The target is a transglycosylase SLT domain-containing protein from Pseudoalteromonas.

Target sequence: MKMLIHILLLKLSFSSVANDQVLKFVEDNCSTNSVDTLLVVKIITHESKAYYKGKPQPWPWTLNVNGKGYWFDSYQEALIKANSALKNKVSKLGIGLGQIEWKFHKHRFDGGLAQALKPKENIKVVCSILNEGRKAGIENSFELAAYYHRPIRDQIAFDYAEKVFK

Starting nanobody, numbered sequentially rather than by an antibody scheme: QVQLVESGGGLVQPGGSLRLSCAASGFIFGSGIMGWYRQAPGKQRELVARFDLGGSTNYADSVKGRFTISGDNAKNTVYLQMNSLKPEDTAVYYCNALLPPQSASGDAADYWGQGTQVTVSS

Structure prediction before any mutation:
């Protein structure tokens, strides 16, 4: 009885009923039409995946702290953990839907971790990063997914892109 | 596949100037964090200058005011302008590219050039 819809009612979770909601949310917050919004949905689903009944779903209150994943019920709980991780100077801190690596992308968020963890602001930056890849000459979604993982064309990046599109 | 090729080193008198160049290829240039390091004989490799996140610059205290890092995105090239050179600046100078992941699911990759010799001597 603990269904994906129950999770949705608590935290704006991205359920099967919300497949159109997730896509619309991405469309509304990705300010460029040069980035395929379906690709963005695939990336955030892969990066922030919360498993419900064995199926990955995007989840906004997701952190990676030194390689360990955390999924919170609320923005505030996630923000508290993120601030604690930053104070302790952890080497790897992934933020929210896009699991944006804080160390290298914090300059994109004038409002700090509090801004970065907001779903709308997180999506804006995921889209901006992908758009920078397009401006640099990456034209297809598979290679943009690879670029999102790392900015070098190697098997590690391509293995990631395969997972995004599975 | 990633290549960093330094040039512009040489022999120069104290007080002189040199400009080092690093031509980069094999990655999306604007996504790399570029910098210069140096290693004198018998010493550890040390930071000289690099770009910070967001495009500002970071210099070793020993070179502040004398050295300037700059880049040309159209040429995929990073420069180090070295003025008021001193004998203690004598070292092999290495170009470095740090290629950060966009997401925390990735790892950074670190690449080095072969180095170019700078010798400051009378």
């Amino acid at each position: 009885m603990k269904m994906l819809i129950h999770i949705l009612l608590l935290k704006l979770s991205f359920s099967s009923v919300a497949n159109d909601q997730v896509l619309k949310f991405v469309e509304d917050n990705c300010s460029t039409n040069s980035v395929d919004t379906l690709l963005v949905v695939k990336i955030i689903t892969h990066e922030s995946k919360a498993y419900y009944k064995g199926k990955p779903q995007p989840w906004p209150w997701t952190l990676n702290v030194n390689g360990k994943g955390y999924w919170f019920d609320s923005y505030q709980e996630a923000l508290i953990k993120a601030n604690s991780a930053l104070k302790n100077k952890v080497s790897k801190l992934g933020i929210g839907l896009g699991q944006i690596e804080w160390k290298f992308h914090k300059h994109r968020f004038d409002g700090g971790l509090a801004q970065a963890l907001k779903p709308k602001e997180n999506i804006k930056v995921v889209c901006s990063i992908l758009n920078e890849g397009r401006k640099a000459g990456i034209e297809n979604s598979f290679e943009l997914a690879a670029y999102y993982h790392r900015p070098i064309r190697d098997q590690i990046a391509f293995d990631y892109a395969e997972k995004v599109f599975k | 596949q990633v290549q960093l090729v330094e040039s512009g080193g040489g022999l120069v008198q104290p007080g002189g100037s040199l400009r080092l160049s690093c031509a980069a290829s094999g990655f999306i240039f604007g996504s790399g964090i570029m910098g210069w390091y140096r290693q004198a004989p018998g010493k550890q490799r040390e930071l000289v200058a690099r770009f910070d996140l967001g495009g500002s610059t970071n210099y070793a205290d020993s070179v502040k005011g004398r050295f300037t890092i700059s880049g040309d995105n159209a040429k995929n090239t990073v420069y180090l302008q070295m003025n008021s050179l001193k004998p203690e600046d004598t070292a092999v100078y290495y170009c470095n590219a740090l290629l950060p992941p966009q997401s925390a699911s990735g790892d950074a990759a670190d690449y080095w050039g072969q180095g170019t010799q700078v010798t400051v001597s009378s």

All structures and binding effects described here are predicted by computation, not measured.

What happens when the nanobody's CDR3 is mutated from glutamine 102 to phenylalanine?

Result: The modelled interaction gets stronger, and this design becomes the baseline. Phe102 gives up glutamine's hydrogen bonds with target His105 and Tyr148, but keeps the backbone pairing with Glu101 and the packing against Ile129, Tyr147 and Tyr148. It also packs against His105 and Pro151, so the ring probably suits these largely nonpolar surroundings. Elsewhere, binder Leu53 leaves target Phe104.

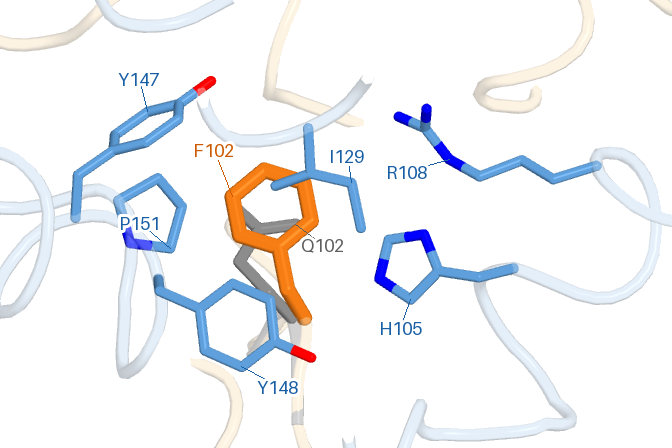
Glutamine 102 (gray, old) to phenylalanine (orange, new), with target residues including His105, Ile129, Tyr147 and Tyr148 in blue. Here and below, any dashes link polar atoms that lie close in one sampled model; the text follows the consensus of the predictions, so the two can differ.

How does the next CDR3 mutation, serine 103 to alanine, compare with this baseline?

Result: The modelled interaction holds about steady, and Ser103 stays. Alanine still rests against target Tyr148 but has no hydroxyl to bond with Glu47, and binder Ser105 loses its hydrogen bond to target His149. These bonds appear to add little net benefit.

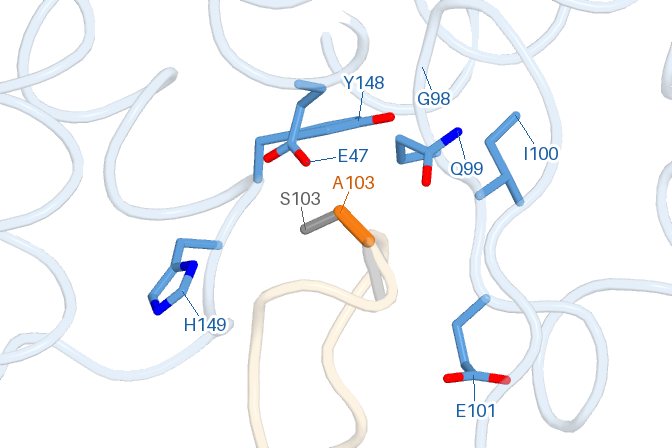
Serine 103 to alanine, near target Glu47, Gln99 and Tyr148.

What does serine 105 to glutamine do, further along the same loop?

Result: There is little change in the modelled interaction, so the baseline stands. Serine hydrogen-bonds to target Glu47 and His149, whereas the longer glutamine bonds to and lies against Glu47 alone. Binder Leu99 gains contact with target Pro151, which may offset the loss.

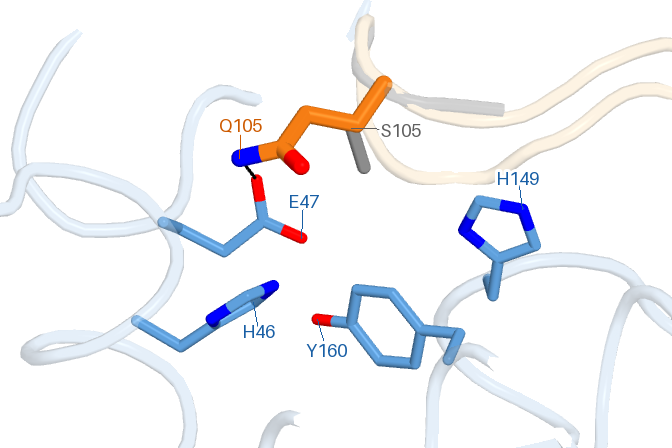
Serine 105 to glutamine, with target Glu47, His149 and Tyr160.

And serine 105 to tyrosine?

Result: Again the modelled interaction is about the same, and serine is retained. Tyrosine trades the hydrogen bonds to target Glu47 and His149 for packing against Asn64 and Gln99, while binder Ala104 gains contact with target Glu101. Position 105 seems to accept quite different side chains.

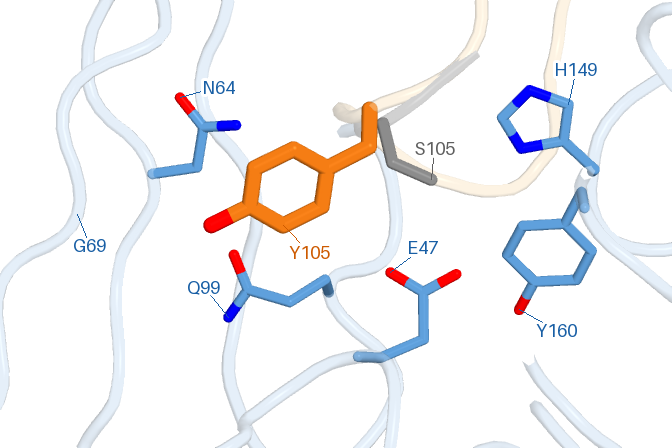
Serine 105 to tyrosine, with target Glu47, Asn64, Gln99 and His149.

What is the effect of phenylalanine 102 to glutamate?

Result: The modelled interaction gets much weaker, with no reliable placement of the nanobody, and the mutation is dropped. Phenylalanine sits among target Ile129, Tyr147 and Tyr148. Burying a carboxylate there, close to the target's own Glu101, would plausibly be costly.

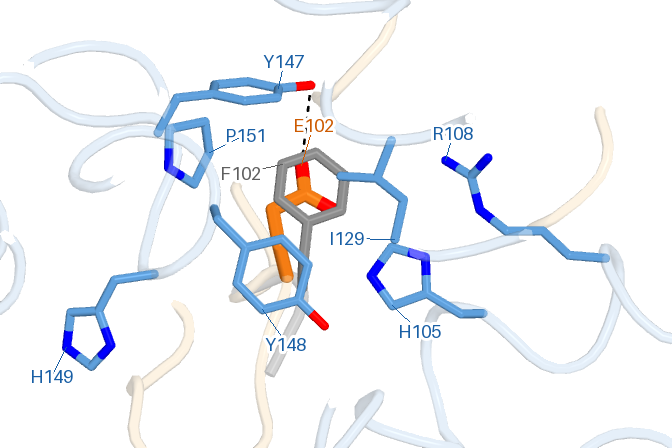
Phenylalanine 102 to glutamate, among target His105, Ile129, Tyr147 and Tyr148.

How does a design fare with serine 31 to isoleucine in CDR1, plus leucine 99 to valine and phenylalanine 102 to glutamine in CDR3?

Result: A much weaker modelled interaction, with an uncertain binding position, leaves the baseline in place. In the baseline, Ser31 touches target Pro151 and Leu99 touches Ile152. Restoring glutamine removes the ring at 102, but the starting nanobody forms an interface with glutamine there, so the other mutations probably contribute.

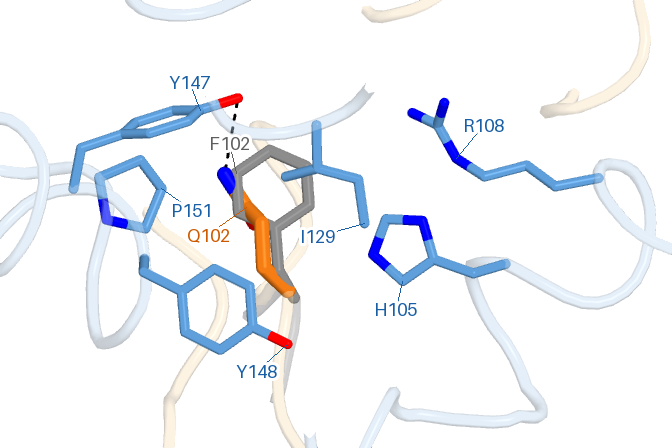
Phenylalanine 102 to glutamine, beside target Ile129, Tyr147, Tyr148 and Pro151.

What about glycine 54 to leucine in CDR2, with aspartate 107 to glycine and alanine 109 to glycine in CDR3?

Result: The modelled interaction gets weaker, and none is kept. Leu54 makes fuller contact with target His107, but removing Asp107 eliminates the salt bridge to target Lys92. Binder Ile33 and Leu98 also leave target Phe104, although Leu53 returns to it. The lost charge pair, lost packing and extra flexibility from the glycines could each matter.

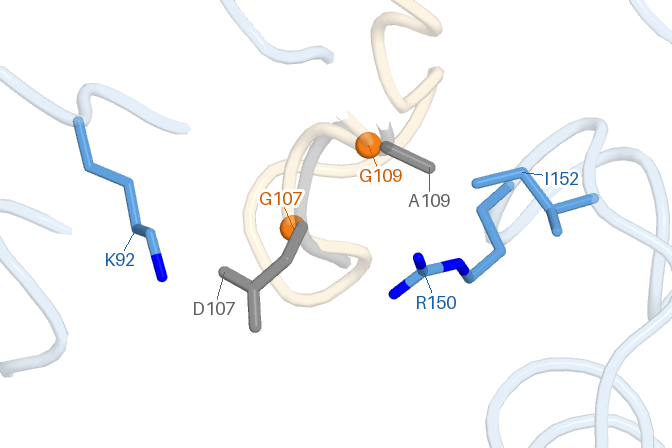
Aspartate 107 to glycine and alanine 109 to glycine, with target Lys92, Arg150 and Ile152.

What follows from isoleucine 33 to valine in CDR1, proline 101 to leucine and phenylalanine 102 to asparagine?

Result: The modelled interaction weakens sharply, no dependable complex emerges, and the design is set aside. Binder Ile33 and Pro101 both lie against target Phe104 in the baseline, and Pro101's backbone bonds to His105. Disturbing that cluster while losing proline's rigidity and the ring at 102 may be too much at once.

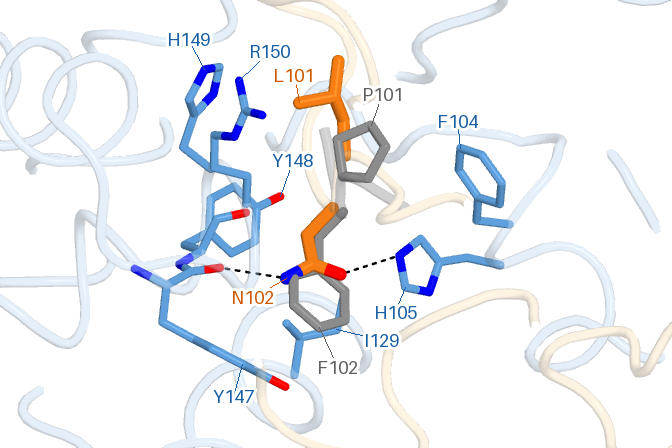
Phenylalanine 102 to asparagine and proline 101 to leucine, near target Phe104, His105 and Tyr148.

How do leucine 53 to serine in CDR2, phenylalanine 102 to arginine and alanine 104 to serine work together?

Result: They make the modelled interaction weaker and are not carried forward. Ser53 moves from target His107 to Phe104, bonding to its backbone, while Ser104 preserves alanine's contacts with Asn64, Lys92 and Gln99. Arg102 retains most of the ring's packing and bonds to Tyr147, but loses His105. Partly burying its charge may cost more than the new bonds repay.

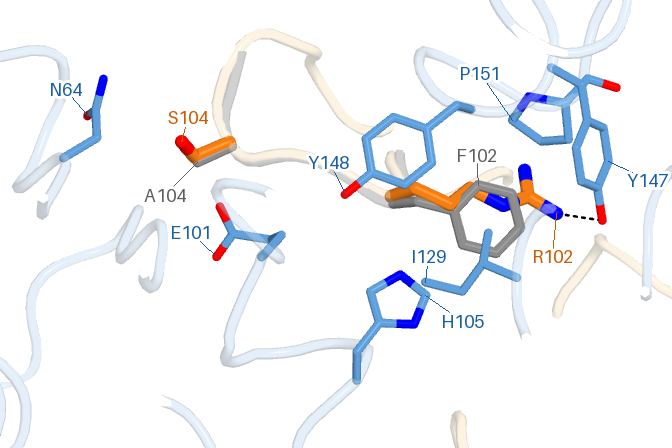
Phenylalanine 102 to arginine and alanine 104 to serine, with target Asn64, Glu101, His105 and Tyr147.

What does phenylalanine 27 to tryptophan do in CDR1?

Result: The modelled interaction gets weaker, so Phe27 remains. Either ring only grazes target Pro151, and the contacts do not explain the difference.

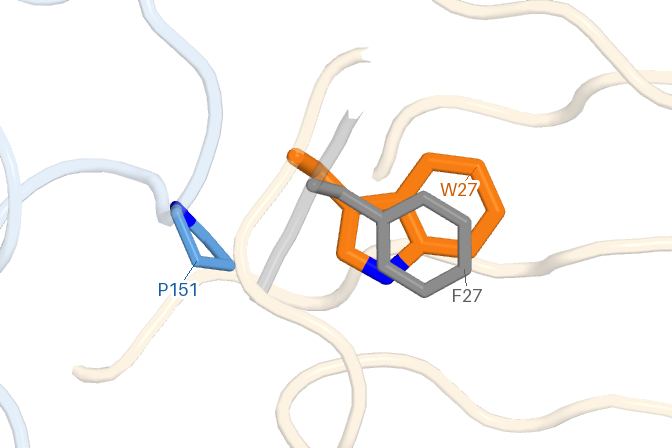
Phenylalanine 27 to tryptophan, beside target Pro151.

What if CDR3 takes proline 101 to aspartate, serine 103 to histidine and aspartate 107 to tyrosine?

Result: The modelled interaction becomes far weaker and the docking is unreliable, so the baseline is unchanged. The mutations remove the proline that rests on target Phe104, enlarge the serine lying by Glu47 and Tyr148, and take away the charge that pairs with Lys92. Their separate effects cannot be told apart.

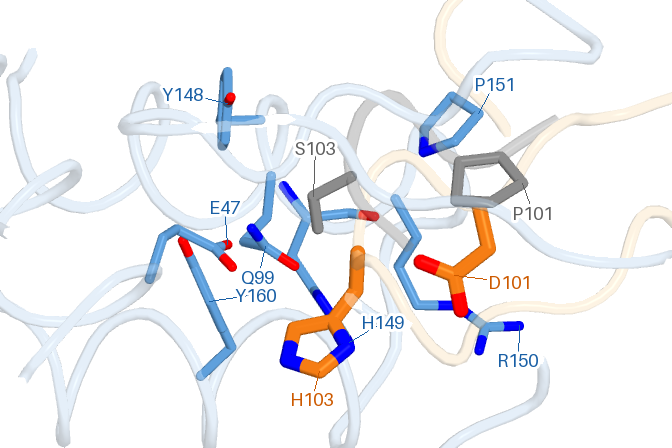
Serine 103 to histidine and proline 101 to aspartate, with target Glu47, Tyr148 and His149.

What comes of leucine 53 to alanine, together with alanine 109 to valine and tyrosine 111 to phenylalanine in CDR3?

Result: The modelled interaction gets stronger, and all three enter the baseline. Ala53 packs against target Phe104, where leucine lay against His107. Val109 reaches target Ile152, whereas alanine only brushed Arg150, and Phe111 keeps tyrosine's contact with Ile152. Better nonpolar coverage of Phe104 and Ile152 is a plausible reason, though no single mutation can be credited.

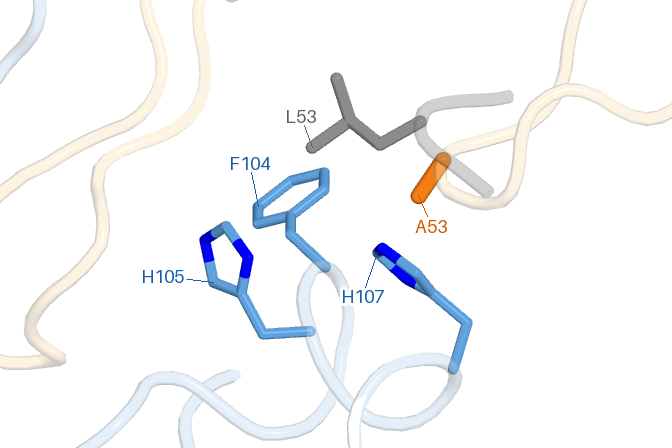
Leucine 53 to alanine, with target Phe104, His105 and His107.

Against this baseline, how do phenylalanine 102 to arginine, glycine 106 to serine and alanine 108 to proline perform?

Result: With these the modelled interaction is weaker, and they are discarded. Arg102 again bonds to target Tyr147 and loses His105, this time adding a backbone bond with His149. Ser106 exchanges glycine's backbone bond to Lys92 for contacts with His149 and Arg150, while Pro108 stays on Phe104. The charge at 102 or altered loop geometry could be responsible.

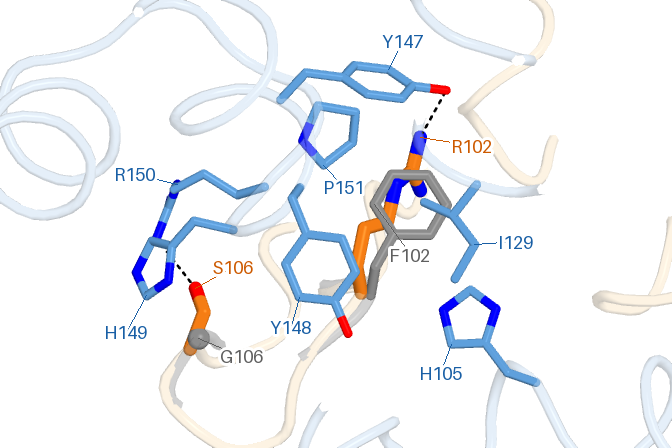
Phenylalanine 102 to arginine and glycine 106 to serine, with target His105, Tyr147, His149 and Arg150.

What happens with phenylalanine 27 to arginine, phenylalanine 102 to tyrosine and serine 105 to threonine?

Result: The modelled interaction weakens, and the baseline holds. Tyr102 and Thr105 preserve their predecessors' contacts, with tyrosine adding a bond to target Tyr147. The larger shift is in CDR1: Arg27 engages target Arg153, and binder Phe29 takes over at Ile138 and Tyr147 as Ile28 leaves them and Ala136. This rearrangement, which brings like charges together, may be the cost.

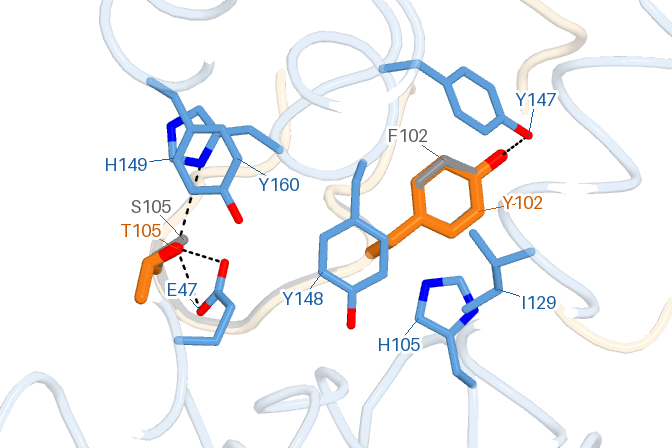
Phenylalanine 102 to tyrosine and serine 105 to threonine, with target Glu47, Tyr147 and His149.

How about isoleucine 28 to valine in CDR1, phenylalanine 102 to arginine and serine 103 to tyrosine?

Result: The modelled interaction gets much weaker, with no trustworthy arrangement, and nothing is adopted. Other Arg102 designs still dock, which suggests that the accompanying mutations matter. Valine shortens the side chain facing target Ala136, Ile138 and Tyr147, and tyrosine may crowd serine's place by Glu47 and Tyr148.

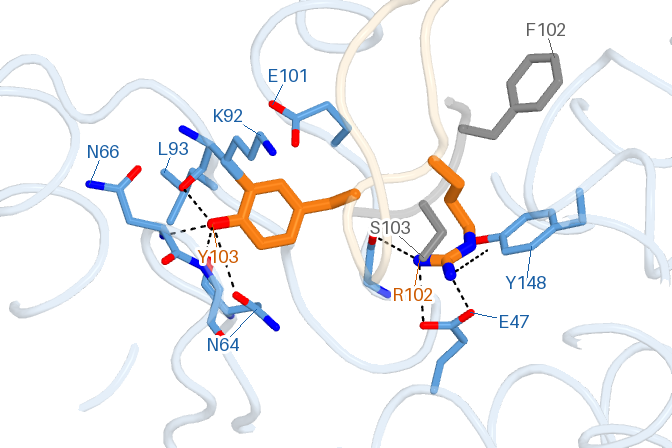
Phenylalanine 102 to arginine and serine 103 to tyrosine, with target Glu47, Gln99, Glu101 and Tyr148.

What is the effect of leucine 99 to phenylalanine in CDR3?

Result: A weaker modelled interaction means Leu99 is kept. Both side chains pack against target Pro151 and Ile152, but with phenylalanine, binder Ile28 loses target Ile138 and Tyr147. The bulkier ring may nudge CDR1 off that surface.

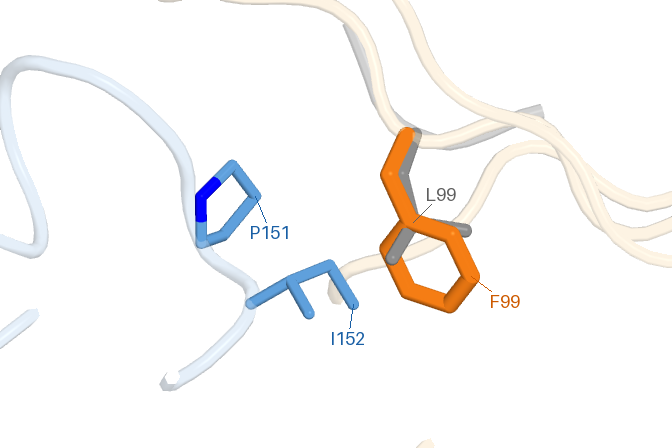
Leucine 99 to phenylalanine, beside target Pro151 and Ile152.

What do isoleucine 28 to phenylalanine and glycine 32 to alanine in CDR1 do alongside phenylalanine 102 to serine?

Result: The modelled interaction gets stronger, and this design becomes the baseline. Phe28 leaves target Ala136, keeps Ile138 and Tyr147, and extends across Pro151, Ile152 and Arg153, with a backbone bond to Pro151. Binder Phe27 reaches target Ile152 and Ser31 bonds to Tyr147, while position 32 still makes no lasting contact. Ser102 gives up packing on His105 and Tyr147 but keeps the Glu101 pairing and hydrogen-bonds to Tyr148's backbone. Broader CDR1 packing and these bonds may outweigh the lost ring, but the mutations are only tested together.

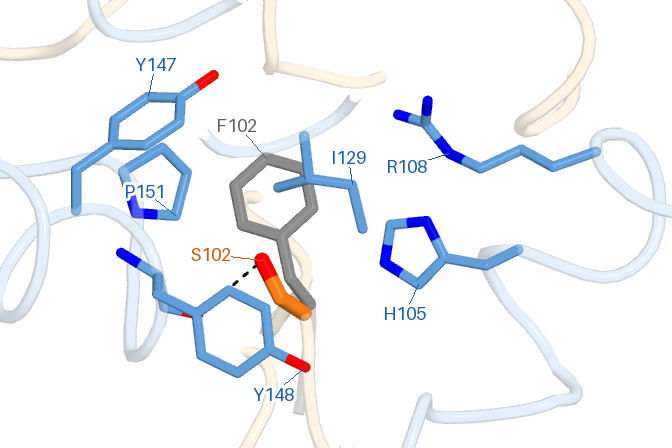
Phenylalanine 102 to serine, among target His105, Ile129, Tyr147 and Tyr148.

This last design is the best overall, with a confidently predicted interface and a modelled interaction much stronger than at the start. It carries Phe28, Ala32, Ala53, Ser102, Val109 and Phe111.

Final sequence: QVQLVESGGGLVQPGGSLRLSCAASGFFFGSAIMGWYRQAPGKQRELVARFDAGGSTNYADSVKGRFTISGDNAKNTVYLQMNSLKPEDTAVYYCNALLPPSSASGDAVDFWGQGTQVTVSS

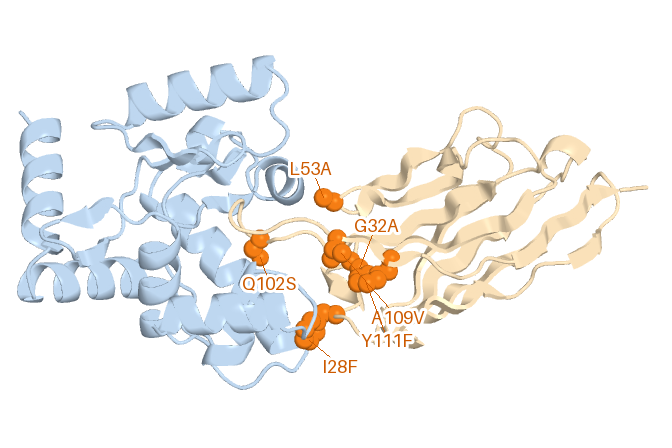
The final complex, with the target pale blue, the nanobody pale orange and side chains that differ from the start as orange spheres.

The predictions favor a binder that covers two nonpolar areas. Target Phe104, on a helix, is surrounded by binder Ile33, Ala53, Leu98, Pro100, Pro101 and Ala108. Target Ile138, Tyr147, Pro151 and Ile152 take hydrophobic side chains, with Phe28 spanning them and Phe27, Leu99 and Phe111 alongside.

Between these areas, the predictions favor an uncharged residue at binder position 102 whose backbone pairs with the strand at target Glu101: phenylalanine, or serine in the company of Phe28 and Ala32. Small residues at 103 and 104 fit by target Tyr148 and Gln99, and Asp107 complements Lys92, though its contribution is never isolated. Position 105 is tolerant.

The clearest things to avoid are glutamate at 102, tryptophan at 27 and phenylalanine at 99, each of which weakens predicted binding on its own. Arginine at 102, bulky residues at 103 and replacements for Pro101 also look unfavorable, but they appear only in combination with other mutations.